Target, the molybdopterin synthase catalytic subunit from Alphaproteobacteria: METRLTTETIDAAAELDRFTKAVPGAGAVVSFTGIVRGGNGVTALELDHYPGMTEASIESLARETGSRFGISSLLAVHRAGHIPAGETVVFVAAAAEHRRAAFQAADCLMDRLKTDAVFWKREITAGGGARRIEPHDKDHEDQRRWMEDDGGHR

Starting minibinder: QKKSERRYEFTAKSGTKYRIRIDIETGEFYLSFDKKEELTEEDKEFLKRFLKIIIRAGLIEEGVSESELRKKLRKFLDKFFEQIEKR

Predicted starting complex, target first:
């Protein structure tokens, strides 16, 4: 299990190749590449973090996700700082014996990172303005789904 | 040594350092800081998000059932922030 927070560009293809070579016995590998979307004047995303704290939160989210789905082979690489539109902000990968667990772990970890990871998020516009981003109701709804899976009501 | 114990340093936006020690098993915590209260509402929100993640993960590792998890987590967080408001 590996988690990283970086201010450097994420090379998702290289991360996937490295991760896959590290799990030669896996029957499935699932990955997700999150990309900053441009449009409506948005040119970049800025992510402030609390050094040490944000890294620990990402690691704990990944560890909890791995425990929930019985997966020890997880990767999360998250970028912080100034991230231009079109660039990768996050890469996650999960490996498992079968595809369902790998899909579920990757999806769950992304939901948790979007909602819970300790970042202050701002969109940067062409005029140089910044707008703070709050978690969406949909993001909280998706997270609630994963937190309630063991209850058997969904 | 004591795997139920977690230690963190939190730097508020003001630059004030907070040192946090939490024992997940016992529910005890210790908070120290360089000077009296400089936390903004933004700092408190990020601290709450962080503690929710860490304490939840720790409670699961200690074997707390899903049915008790929400209640114990809320009690932990309430107690922690009550102490911060006093300081």
């Amino acid at each position: 299990m590996e988690t990283r927070l970086t201010t450097e560009t994420i090379d998702a293809a290289a991360e996937l190749d490295r991760f896959t070579k590290a799990v030669p016995g896996a029957g499935a590998v699932v990955s997700f590449t999150g990309i900053v979307r441009g449009g409506n004047g948005v040119t970049a995303l800025e992510l402030d973090h609390y050094p040490g704290m944000t890294e620990a939160s990402i690691e704990s989210l990944a560890r909890e996700t791995g425990s929930r789905f019985g997966i020890s082979s997880l990767l999360a690489v998250h970028r912080a700082g100034h991230i231009p539109a079109g660039e990768t902000v996050v890469f996650v990968a999960a490996a498992a014996e079968h595809r369902r667990a790998a899909f579920q772990a990757a999806d769950c970890l992304m939901d948790r990172l979007k909602t819970d990871a300790v970042f202050w998020k701002r969109e940067i516009t062409a005029g140089g303005g910044a707008r703070r981003i709050e978690p969406h109701d949909k993001d909280h709804e998706d997270q609630r789904r994963w937190m309630e899976d063991d209850g058997g009501h969904r | 040594q004591k795997k139920s114990e977690r230690r963190y340093e939190f730097t508020a936006k003001s630059g004030t350092k907070y040192r946090i020690r939490i024992d997940i098993e016992t529910g005890e915590f210790y908070l120290s800081f360089d000077k009296k209260e400089e936390l903004t509402e933004e700092d408190k929100e990020f601290l709450k998000r962080f503690l929710k993640i860490i304490i939840r993960a720790g409670l699961i590792e200690e074997g707390v059932s899903e049915s008790e998890l929400r209640k114990k987590l809320r009690k932990f967080l309430d107690k922690f922030f009550e102490q911060i408001e006093k300081r």

All structures and outcomes here are computed predictions, not experimental measurements.

## Candidate 1: T11V, I53H

T11V with I53H is predicted to be strongly deleterious. In the baseline, I53 on the binder's first helix rests against target S57, L61 and D116, while strand residue T11 only grazes target Y50. The candidate cannot be placed reliably, perhaps because a polar ring fits poorly beside L61.

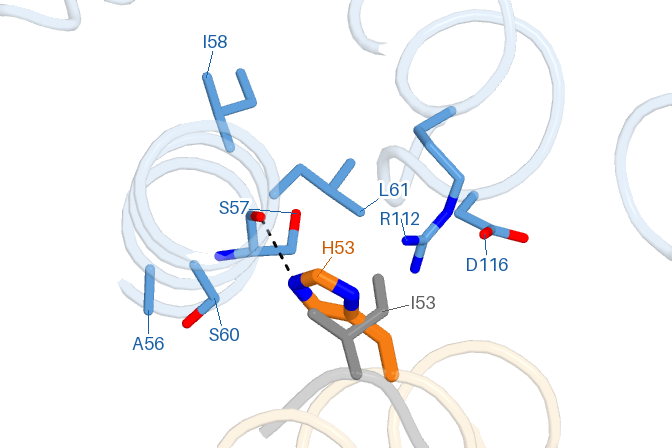
I53H near target S57, L61 and D116, with the old side chain gray, the new one orange and target residues blue. The close-ups each come from a single predicted structure, whose polar contacts are dashed; some don't hold up in repeat predictions, and the text doesn't count them.

## Candidate 2: E42F, I53S

With E42F and I53S, the modelled interface deteriorates. Phenylalanine cannot make the side-chain hydrogen bond that binder E42 forms with target W120, and serine offers target L61 little nonpolar surface. The pose becomes uncertain, and either mutation could be responsible.

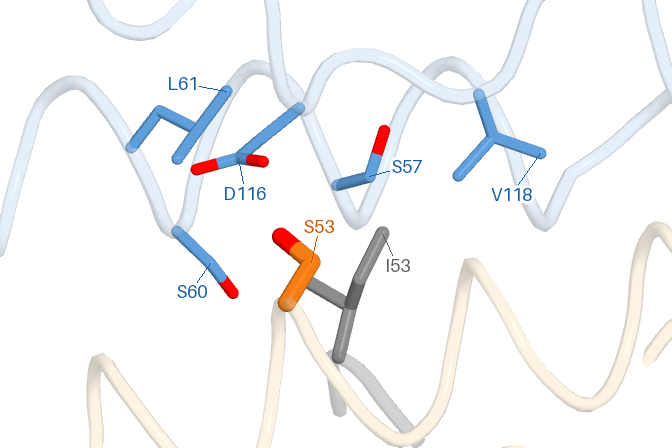
I53S near target S57, L61 and D116.

## Candidate 3: F50L, I60L

F50L plus I60L makes the modelled interface deteriorate sharply. On the baseline's first helix, F50 covers target M53 and A56, and I60 meets target E64. Both replacements are hydrophobic, yet no dependable pose emerges, suggesting that shape matters.

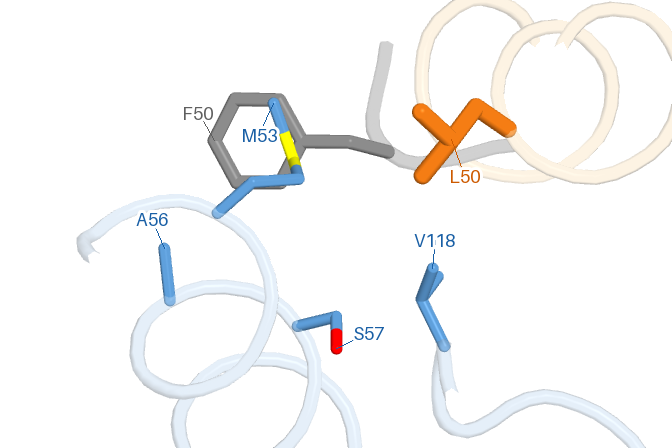
F50L near target M53 and A56.

## Candidate 4: I53P, A57E

The pair I53P and A57E is predicted to be highly deleterious. Proline may distort the binder helix where it meets target L61. Glutamate replaces an alanine that skims target S60 and E64, risking charge repulsion. Without a trustworthy pose, both explanations remain guesses.

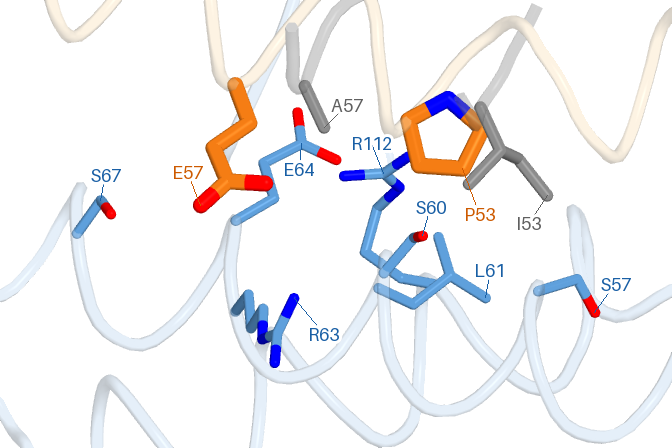
I53P and A57E near target S57, S60, L61 and E64.

## Candidate 5: I53N, E66I

After I53N and E66I, the modelled interface deteriorates severely, leaving no reliable placement. E66, on the binder's second helix, only brushes target M147 in the baseline. Every I53 replacement so far accompanies a loss, suggesting that isoleucine suits the patch around target L61, though none is tested alone.

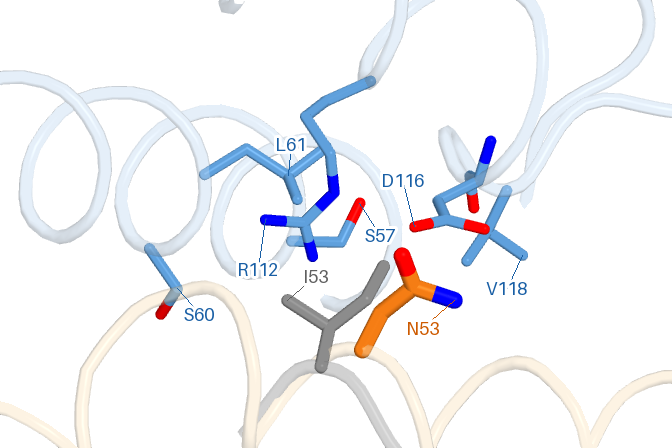
I53N, overlaid on the baseline pose, near target S57, L61 and D116.

## Candidate 6: Y8F, F50L

Combining Y8F and F50L is predicted to be deleterious. Binder Y8, a strand residue at the edge of target A56, loses its hydroxyl, while position 50 loses the ring lying against target M53. The pose is again uncertain, and F50L is the mutation shared with candidate 3.

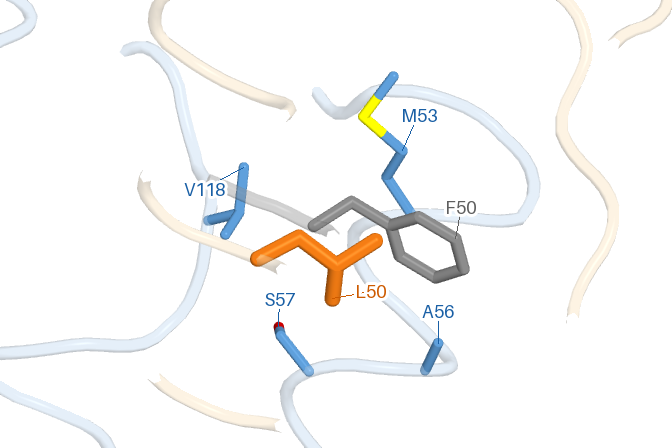
F50L beside target M53, A56 and S57.

## Candidate 7: D43E, I54V

D43E with I54V is predicted to be neutral. The longer glutamate gives up the hydrogen bond from binder D43 to target Y50, which therefore seems dispensable. Valine, like isoleucine, only skims target A56 and S60, and binder A57 settles against S60. The baseline stands.

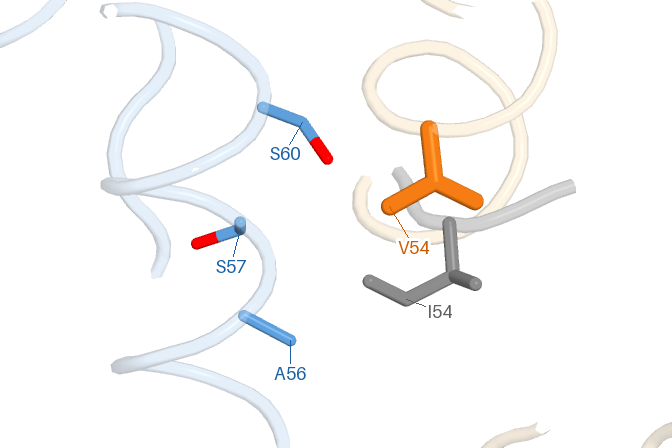
I54V near target A56 and S60.

## Candidate 8: F50L, R70K

The mutations F50L and R70K cause the modelled interface to deteriorate. Leucine keeps target M53 but trades A56 for S57. Binder F10 and D43 lose their contacts with target Y50, and binder E42 its hydrogen bond to target W120. Neither residue at binder position 70 steadily contacts the target, making F50L the likelier cause.

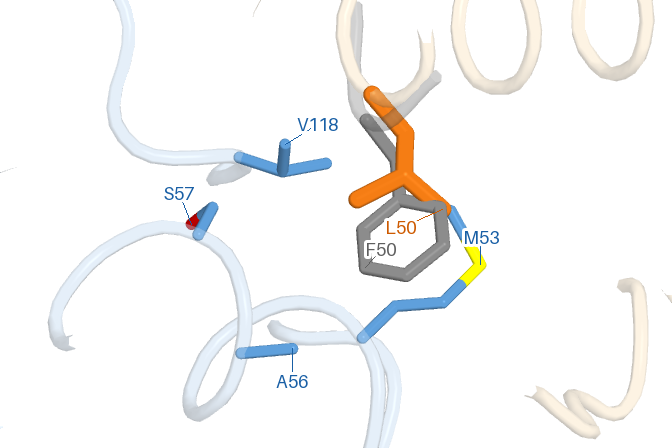
F50L among target M53, A56, S57 and V118.

## Candidate 9: F46I, R56Y

Together, F46I and R56Y are predicted to be strongly deleterious. In the baseline, binder F46 nestles among target Y50, V118, F119 and W120, while binder R56 forms a salt bridge with target E64 and touches M147. The candidate lacks both that ring and that charge, and its placement is too uncertain to separate their effects.

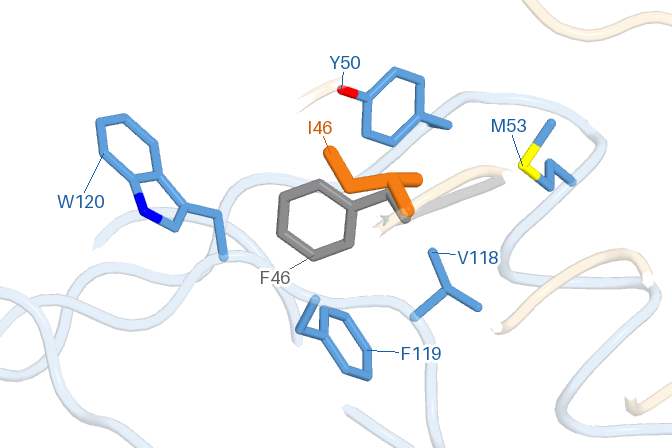
F46I, overlaid on the baseline pose, near target Y50, V118, F119 and W120.

## Candidate 10: A12M, I60V

With A12M and I60V, the modelled interface improves greatly. On the binder's strand, A12 has no stable target contact, whereas methionine reaches target M53, plausibly extending the hydrophobic interface. The smaller V60 still meets target E64. The pose shifts: binder F10 leaves target Y50 and gains G52, binder A57 meets target S60, and binder D43 loses its hydrogen bond. Neither mutation can be credited alone, and both enter the new baseline.

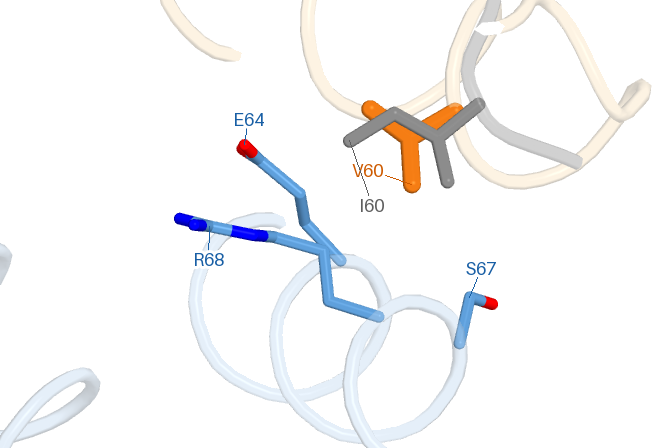
I60V near target E64, S67 and R68, with the old binder overlaid on the new pose.

## Candidate 11: R49E, A57T

R49E and A57T are jointly predicted to be deleterious. Binder R49 hydrogen-bonds to the backbone of target A117, whereas glutamate makes no lasting contact and may be repelled by target D116. The pose moves, with binder T57 hydrogen-bonding to the backbone of target S60 and binder T11 to that of target P51, but these gains apparently do not compensate.

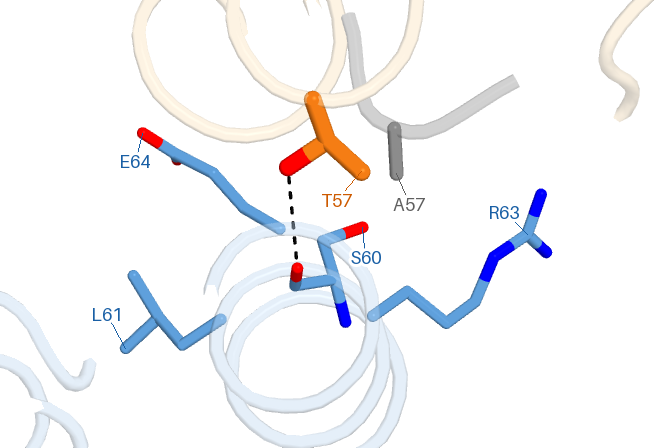
A57T near target S60, R63 and E64.

## Candidate 12: F50W, R74H

Introducing F50W and R74H makes the modelled interface deteriorate. Tryptophan keeps target M53 and A56 and hydrogen-bonds to the M53 backbone, but loses S57. Binder position 74 has no persistent target contact before or after. The contacts do not clearly explain the decline, though phenylalanine may fit better than either a larger or a smaller side chain.

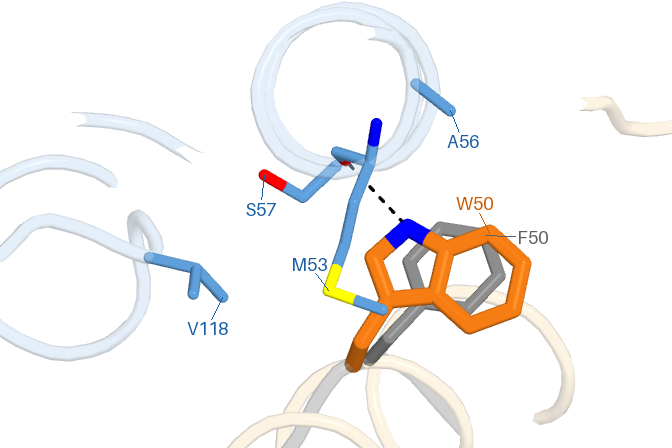
F50W near target M53, A56 and S57.

## Candidate 13: T11E, R49K

T11E with R49K is predicted to be beneficial. Where binder T11 grazes target P51, E11 lies against it and forms a backbone-to-backbone hydrogen bond, which needs no glutamate, as candidate 11 shows. Binder K49 exchanges arginine's bond to the target A117 backbone for one to the T115 backbone and lies along D116, where a positive charge plausibly helps. Binder D43 also regains its bond to target Y50. Both mutations join the baseline, their separate contributions unknown.

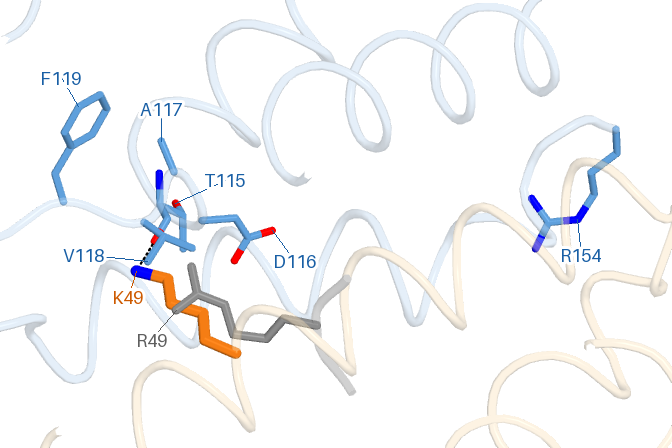
R49K near target T115, D116 and A117.

## Candidate 14: F46T, I54V

Under F46T and I54V, the modelled interface holds about level. Threonine keeps target Y50 but loses V118, F119 and W120, and binder M12 and D43 lose their Y50 contacts. Binder V54 stays peripheral. The contacts do not explain this tolerance, which cautions against blaming candidate 9 on the missing ring. The baseline is retained.

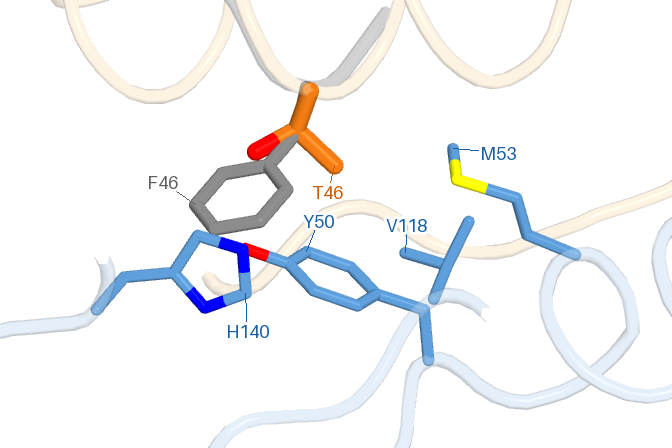
F46T near target Y50, M53 and V118, with the old binder overlaid on the new pose.

## Candidate 15: K13R, F81E

Pairing K13R with F81E is predicted to be deleterious. In the binder's loop, arginine preserves lysine's contacts with target Y50 and W120 and adds a salt bridge to D48, but binder E11 loses its hold on target P51. F81 has no steady target contact, nor does its replacement, though a charge there could disturb the binder's own fold.

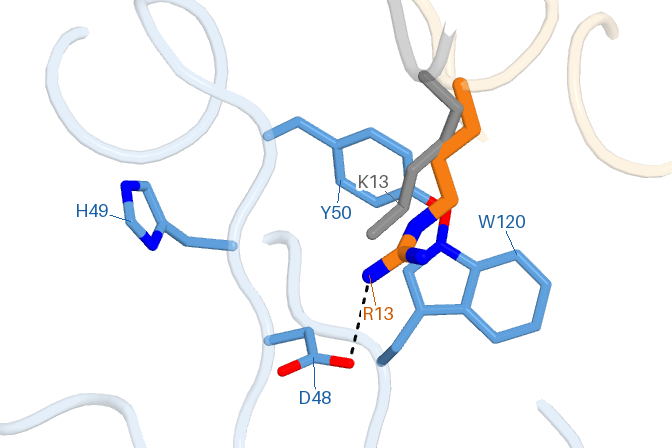
K13R near target D48, Y50 and W120.

## Candidate 16: F50L, E61F

With F50L and E61F, the modelled interface deteriorates drastically. The binder loses the ring covering target M53, A56 and S57, along with the acidic side chain beside target R63. No credible pose remains, and F50L has now accompanied a decline with every partner tried.

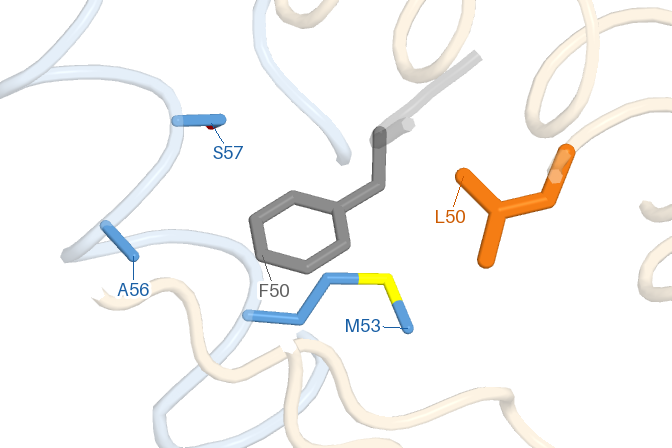
F50L, overlaid on the baseline pose, near target M53, A56 and S57.

## What the predictions favor

The best design is candidate 13, which carries T11E, A12M, R49K and I60V. Its modelled interface is confident and greatly improved over the start.

Final sequence: QKKSERRYEFEMKSGTKYRIRIDIETGEFYLSFDKKEELTEEDKEFLKKFLKIIIRAGLVEEGVSESELRKKLRKFLDKFFEQIEKR

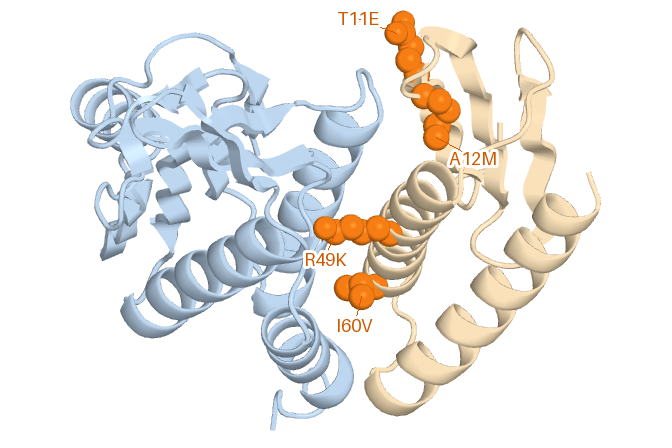
The final complex, with the target pale blue, the binder pale orange and side chains that differ from the start as orange spheres.

The predictions favor a binder helix with a hydrophobic center: phenylalanine at 50 against target M53, A56 and S57, and isoleucine at 53 against target L61. Positive residues flank it, binder K49 by target T115 and D116 and binder R56 paired with target E64, with a compact valine at binder position 60. The binder's strand and loop add F10 against target G52 and M53, a backbone bond from position 11 to target P51, and M12 and K13 against target Y50. Binder F46 covers target Y50 and V118 through W120, but appears more replaceable, as do binder D43 and I54.

Since all mutations come in pairs, the cautions are inferences. The predictions disfavor leucine or tryptophan at binder position 50, polar residues or proline at 53, glutamate at 49, and an added salt bridge that comes at the cost of the strand's contact with target P51.